# Minibinder variants against the nucleoid-associated protein sync_0026

The binder covers a largely helical surface of nucleoid-associated protein sync_0026 from Synechococcus sp. This surface runs from a loop near the N-terminus along a helix rich in glutamine and nonpolar residues, and takes in methionines and leucines near the C-terminus.

Target sequence: MAGFGLPNFGQLTEAFRKAQQIQQDAQKLQEELDAMEIEGNSEDGRASIWLSGNQQPLRVRLDPSLLSEGQEATEAATLAALQSAYERSTGTMKERMEELTGGLNLNLPGMGG

Starting binder: SSEIVRLLKEYESKIKDKEEKRAGKKFAKKFERFLEEMEAAGGYLRMVGDVIMAALKKEVEATLASQ

Here is the predicted structure of the unmutated complex.
């Protein structure tokens, strides 16, 4: 049973089957992330922004008392809310990606955004 | 990704047994179609696809080295 020169497609077939399963699970995960509504908030909660799990913008809410404080305050709070929502959405995506690809021991350079 | 297909085709060209050569060609075709699907994907699915491709490339290389 010397295997030199003989093809070993059994290992490749199993690896490919796992890859196909992960691709199917990734498609399902994309649908789940699309359906999520992830809320980010400014420090005092007067600005909120919702993103999907795939970082699509959904809604914005600004407390009227924030608007009364002027343009700079409103812009700063809105940015803080957006940063909060982006961080939470990115964290959710990263966690789910690690669960999905953990069987392949993968290290994705772009997931941290 | 085309590098993985090239490695698979190079390996397949060295197979002398006709049944195993035919199986190798069938595998390479399925693999190439899978790559096309992942390349067409967008967003985060494309990022997952890139990771899958890197892992599969490592597995192909390890398998060829074990010959």
């Amino acid at each position: 049973m010397a295997g030199f020169g003989l093809p070993n497609f059994g290992q490749l077939t199993e690896a490919f089957r796992k890859a196909q399963q992960i691709q199917q699970d990734a498609q399902k995960l994309q649908e789940e992330l699309d359906a999520m509504e992830i809320e980010g908030n400014s420090e005092d909660g007067r600005a909120s922004i919702w993103l999907s799990g795939n970082q699509q913008p959904l809604r914005v809410r600004l407390d009227p008392s924030l608007l009364s404080e002027g343009q700079e305050a409103t812009e700063a709070a809105t940015l803080a809310a957006l940063q909060s929502a982006y961080e939470r959405s990115t964290g959710t995506m990263k966690e789910r990606m690690e669960e999905l690809t953990g069987g392949l021991n993968l290290n994705l350079p772009g997931m941290g955004g | 990704s085309s590098e993985i297909v090239r490695l698979l085709k190079e390996y397949e060209s060295k197979i002398k047994d006709k049944e195993e050569k035919r199986a190798g060609k069938k595998f390479a075709k399925k693999f190439e179609r899978f790559l096309e699907e992942m390349e067409a994907a967008g967003g985060y699915l494309r990022m997952v696809g890139d990771v899958i491709m890197a892992a599969l490339k490592k597995e192909v290389e390890a398998t060829l080295a074990s010959q």

Every structure and every effect on binding described here comes from computation, not from experiment.

The starting design, which is the first lead, meets the target mainly through helices 2 and 3. Each variant is built on the current lead and compared with it. Target residues are always marked as such, and all others belong to the binder.

## The nonpolar faces of helices 2 and 3

V48W vs. the current lead: predicted to bind more weakly. V48, on helix 3, rests against target M97 and L100. The variant cannot be placed reliably, but tryptophan is plausibly too bulky for a space that valine occupies.

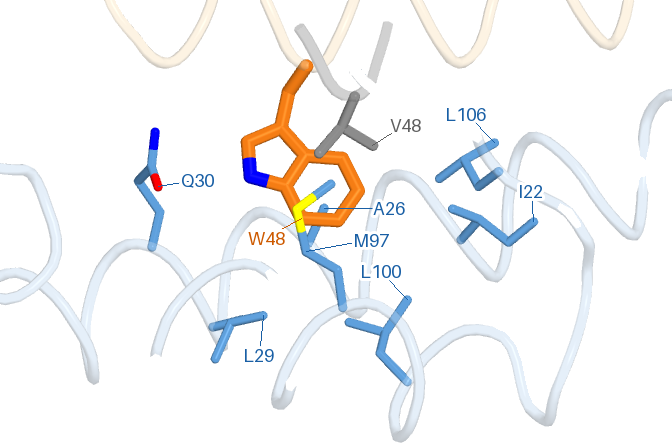
V48W near target A26, M97 and L100, with the old side chain in gray, the new one in orange and target residues in blue. Here and below, any dashes link polar atoms that lie close in one sampled model; some don't hold up in repeat predictions, and the text doesn't count them.

F27H vs. the current lead, in predicted binding: advantage to the lead. F27, on helix 2, lies against target F16. The smaller, more polar histidine may be a poorer partner for that ring, though the variant's modelled position is too uncertain to tell.

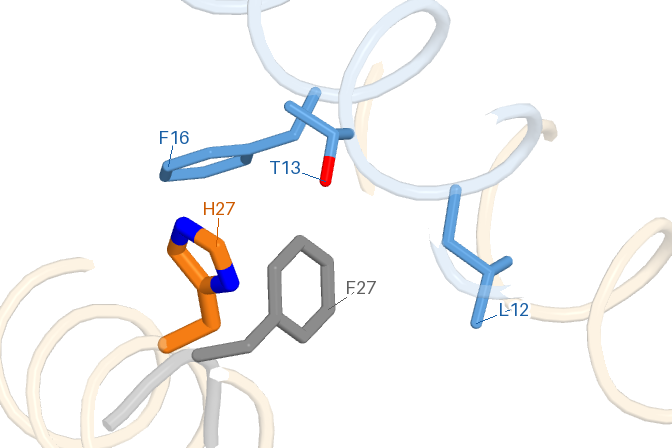
F27H, laid onto the earlier design's pose, beside target L12, T13 and F16.

The computed affinity with I52V roughly equals that of the current lead. I52, on helix 3, touches target I22. Valine keeps the branched, nonpolar character with one carbon fewer, which may be enough, although its contacts are unresolved. Isoleucine stays.

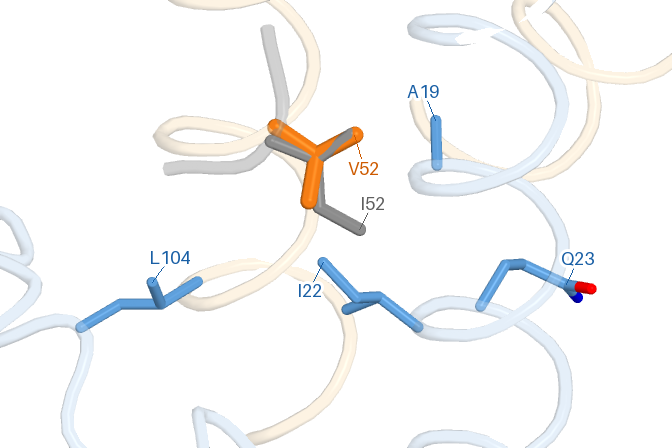
I52V among target A19, I22, Q23 and L104.

For F27T+Y44E, the predicted binding call is weakened relative to the current lead. The pair removes two rings, one against target F16 and one, on helix 3, against target M93 and M97. Lost nonpolar packing is a likely cause, but there is no dependable model of the complex, and the cost cannot be divided between the substitutions.

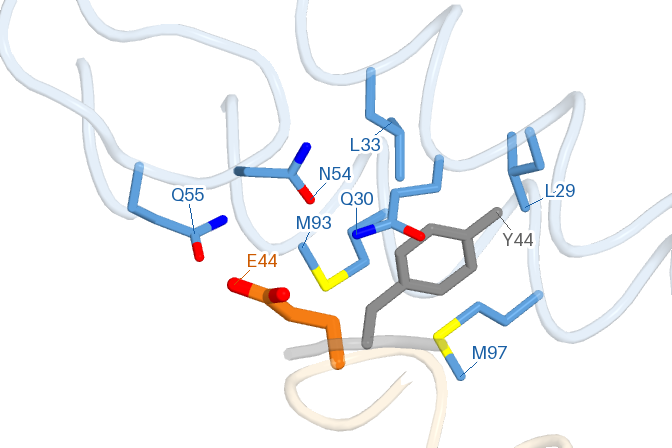
Y44E near target L29, L33, M93 and M97.

Variant K30L+F34I behaves as a compromised binder in the prediction. On helix 2, K30 only grazes target F16, whereas F34 spans target F16, A19, Q20 and Q23. Isoleucine probably cannot cover the same stretch, though the new contacts are uncertain and neither substitution is tested alone.

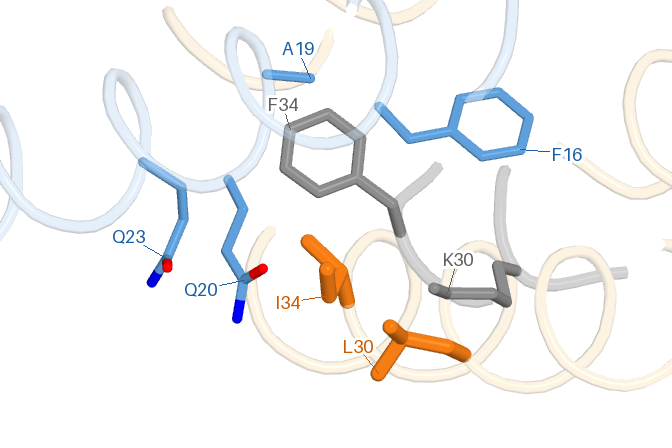
K30L+F34I alongside target F16, A19, Q20 and Q23.

## Around target Q23 and the C-terminal helix

M38L+V51R vs. the current lead: predicted to be far stronger. L38, on helix 2, keeps methionine's contact with target Q23. On helix 3, V51 lies against target L106 and L108, while the longer, charged R51 forms a salt bridge with target E98 and both touches and hydrogen-bonds to target T101.

The binder also shifts, bringing F27 onto target F9, K30 onto target F16 and L45 onto target Q27. The gain could come from the polar contacts, the new seating or both, so neither substitution takes sole credit. Both are carried forward.

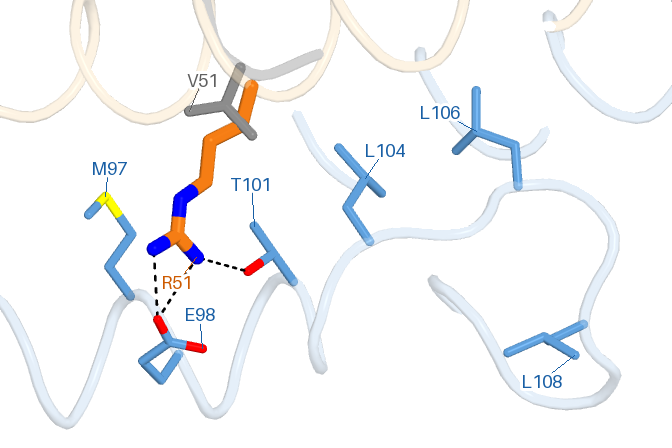
V51R with target E98, T101, L106 and L108.

## The target's N-terminal helix and its surroundings

F27M+F34E vs. the current lead, in modelled binding: a large advantage to the lead. F27 now sits among target F9, L12, T13 and F16, whereas M27 reaches only target F4. E34 hydrogen-bonds to target Q20 but gives up target F16, A19 and Q23. Elsewhere, L56 and T63 gain contacts while K30, Y44 and L45 each lose one. The new hydrogen bond apparently cannot repay the loss of two broad aromatic surfaces.

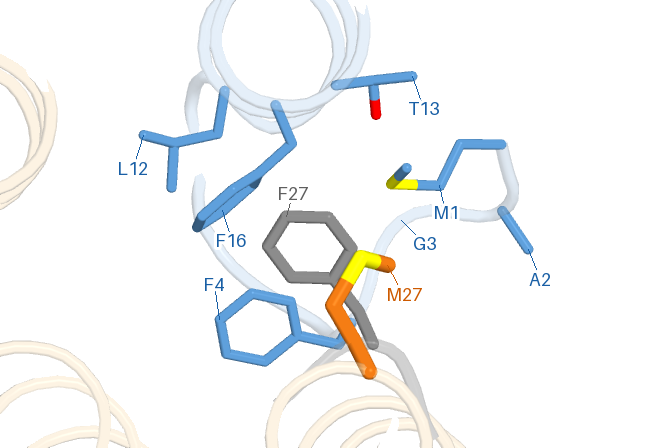
F27M with target F4, L12, T13 and F16.

The predicted affinity with F27D about matches that of the current lead. Aspartate retains only target F9, and K30 leaves target F16. However, Y11 on helix 1 gains a hydrogen bond to the backbone of target F9 and a contact with target L12, while L35 meets target F16. These additions may offset the missing ring. F27 stays.

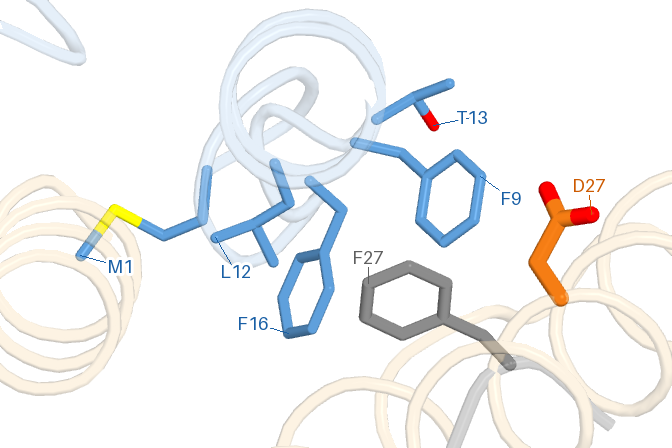
F27D with target F9, L12, T13 and F16.

For I52F, the computed binding call is greatly weakened relative to the current lead. I52 nestles against target A19, I22 and Q23, and the variant yields no trustworthy arrangement. Since valine is tolerated in the starting design, the likely problem is a rigid ring too large for the site.

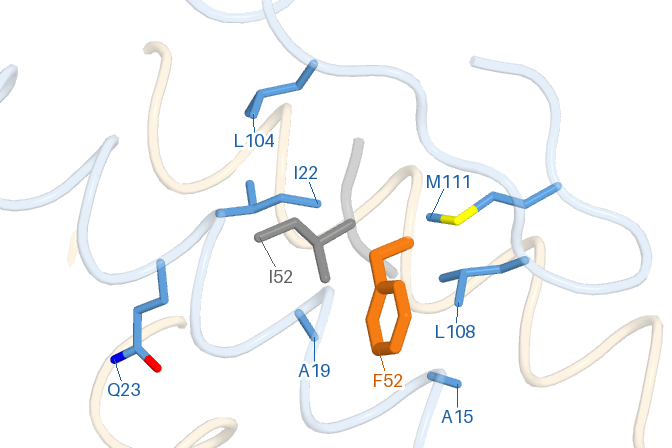
I52F near target A19, I22, Q23 and L104.

Variant S66Y is predicted to behave much like the current lead. At the end of helix 3, serine's hydrogen bond to target N8 gives way to tyrosine resting on target L6, and T63 moves from target N8 to target P7. This looks like an even trade at the rim, and it is not kept.

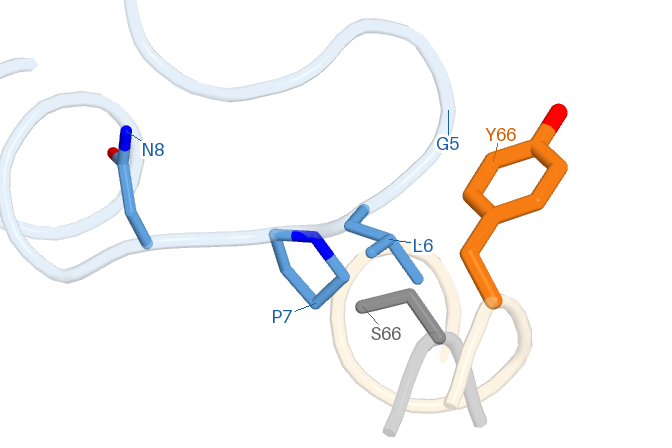
S66Y beside target G5, L6, P7 and N8.

F27Y vs. the current lead: weaker, by prediction. Tyrosine hydrogen-bonds to the backbone of target L12 and T13 and still touches target T13 and F16, but no longer packs against target F9 and L12. S66 also loses its bond to target N8. Accommodating the hydroxyl seems to cost more than its bonds return.

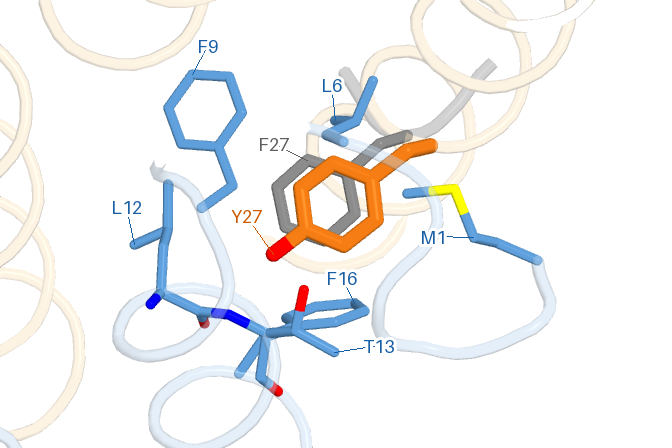
F27Y against target F9, L12, T13 and F16.

## Facing target F9, F16 and T101

F31I+R51K vs. the current lead, in expected binding: a tie. On helix 2, I31 keeps phenylalanine's contact with target F16. K51 merely brushes target T101 and L104, without arginine's salt bridge or hydrogen bond, and L56 and S66 each lose a contact. The contacts do not explain the tie, which cautions against treating the salt bridge as essential. The lead is unchanged.

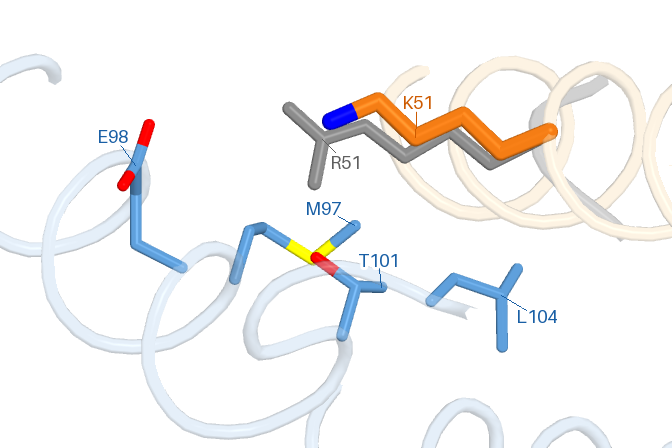
R51K near target M97, E98, T101 and L104.

The modelled affinity with K30D is level with that of the current lead. Either side chain touches target F16, and T63 picks up target F9. Tolerance of a charge reversal suggests that the sign of the charge matters little here. Lysine is retained.

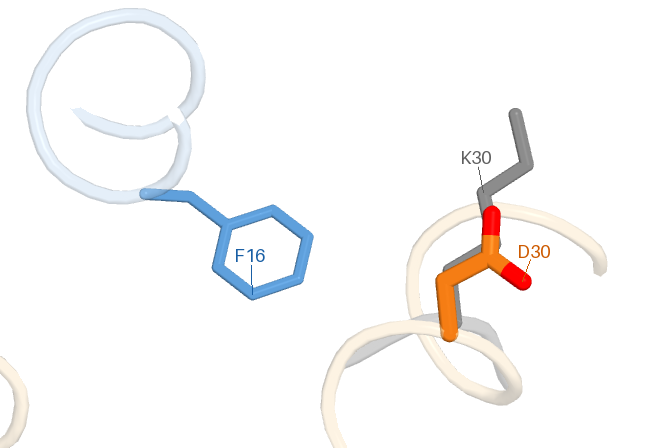
K30D next to target F16.

For F27T, predicted binding is weakened relative to the current lead. Threonine holds target F9 but loses target L12, T13 and F16, while T63 gains target L12. Aspartate sheds the same contacts without penalty, so the difference may lie in the compensating Y11 and L35 contacts, which threonine does not bring.

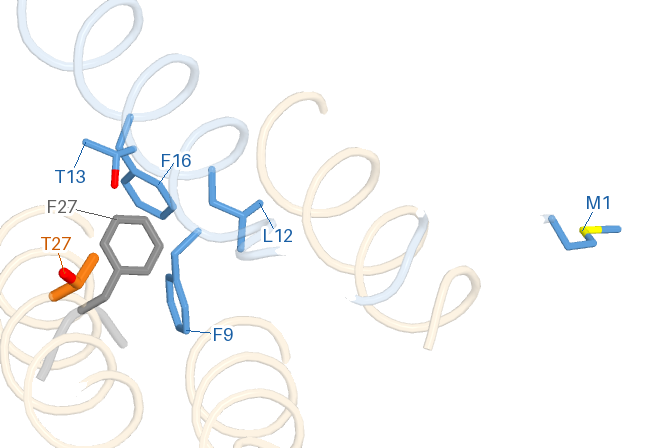
F27T with target F9, L12, T13 and F16.

Variant G24F behaves as an improved binder in the model. G24, on helix 2, has no consistent target contact, whereas F24 reaches target F9 as Y11 loses its contact there. Ring-to-ring packing is a plausible reason, and replacing glycine may also steady the helix. G24F joins the current lead.

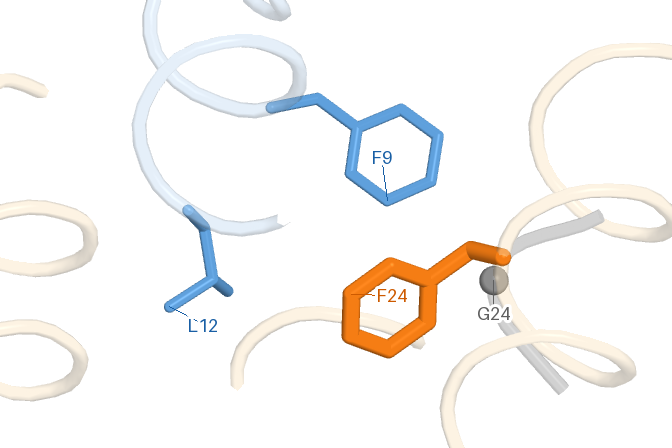
G24F beside target F9 and L12.

## Helix 3 and the target's leucines and methionines

Y44F vs. the current lead: predicted to be stronger. Both rings contact target A26, L29, Q30, L33, M93 and M97, so the contacts alone do not separate them. This mostly nonpolar pocket probably prefers a ring with no hydroxyl to strip of water. Y44F is carried forward.

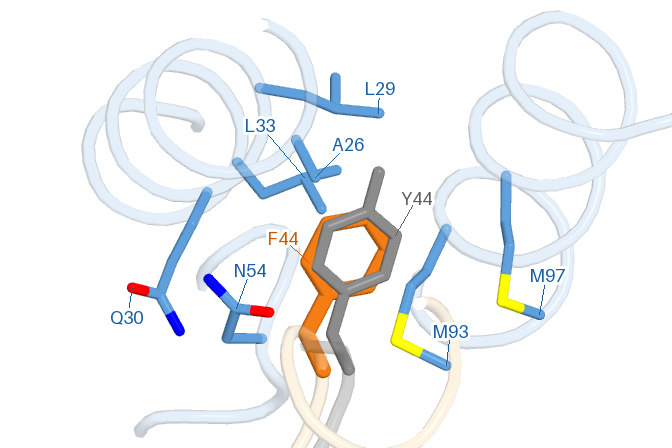
Y44F among target A26, L29, Q30, L33, M93 and M97.

F31Y+F44Y vs. the current lead, in computed binding: advantage to the lead. Both rings keep their partners, but V48 loses target L100 and R51 loses its salt bridge with target E98. Undoing the favorable Y44F could account for the decline, leaving the effect of F31Y unknown.

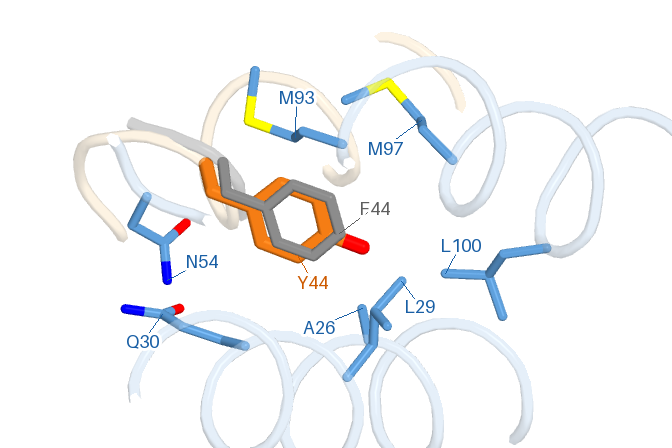
F44Y among target A26, L29, M93, M97 and L100.

The expected affinity with A55W trails that of the current lead. A55, on helix 3, touches target L104 and L106. Tryptophan keeps both and adds target A15 and K18, while Y11 and L56 also gain contacts. These gains do not explain the loss, though the large ring may strain a close fit.

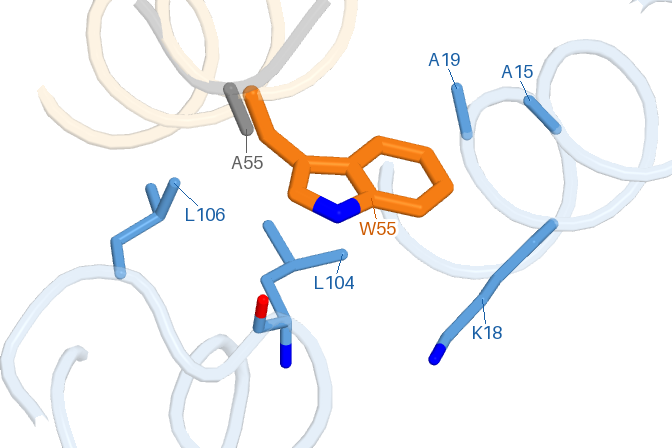
A55W with target A15, K18, L104 and L106.

## The whole interface

The best design overall carries G24F+M38L+Y44F+V51R. It is predicted to bind far better than the start, and its interface is modelled with confidence.

Final binder: SSEIVRLLKEYESKIKDKEEKRAFKKFAKKFERFLEELEAAGGFLRMVGDRIMAALKKEVEATLASQ

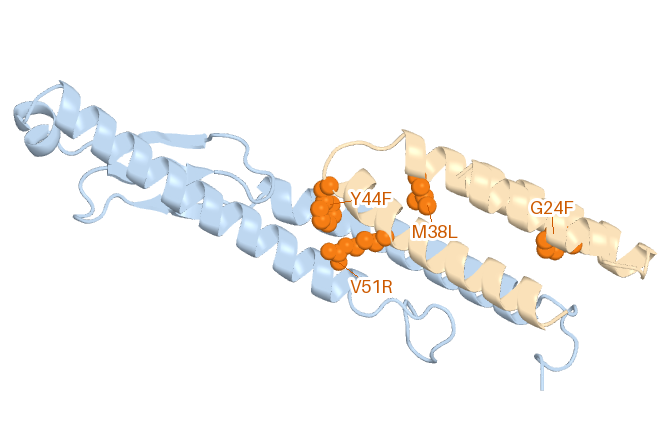
The final complex, with the target in pale blue, the binder in pale orange and side chains that differ from the start as orange spheres.

The predictions favor a row of phenylalanines on helix 2: F24 against target F9, F27 among target F9, L12, T13 and F16, and probably F34 along target F16 to Q23, though it is changed only in pairs. At 27, histidine, threonine and tyrosine are disfavored, and aspartate only ties. On helix 3, they favor phenylalanine over tyrosine at 44, with compact nonpolar side chains at 48, 52 and 55.

L38 and R51 are favored together, with arginine reaching target E98 and T101, although lysine at 51 ties when paired with isoleucine at 31. Positions 30 and 66 appear permissive. The changes to avoid, by these predictions, are ring hydroxyls at 27 and 44 and bulky aromatics at 48, 52 and 55.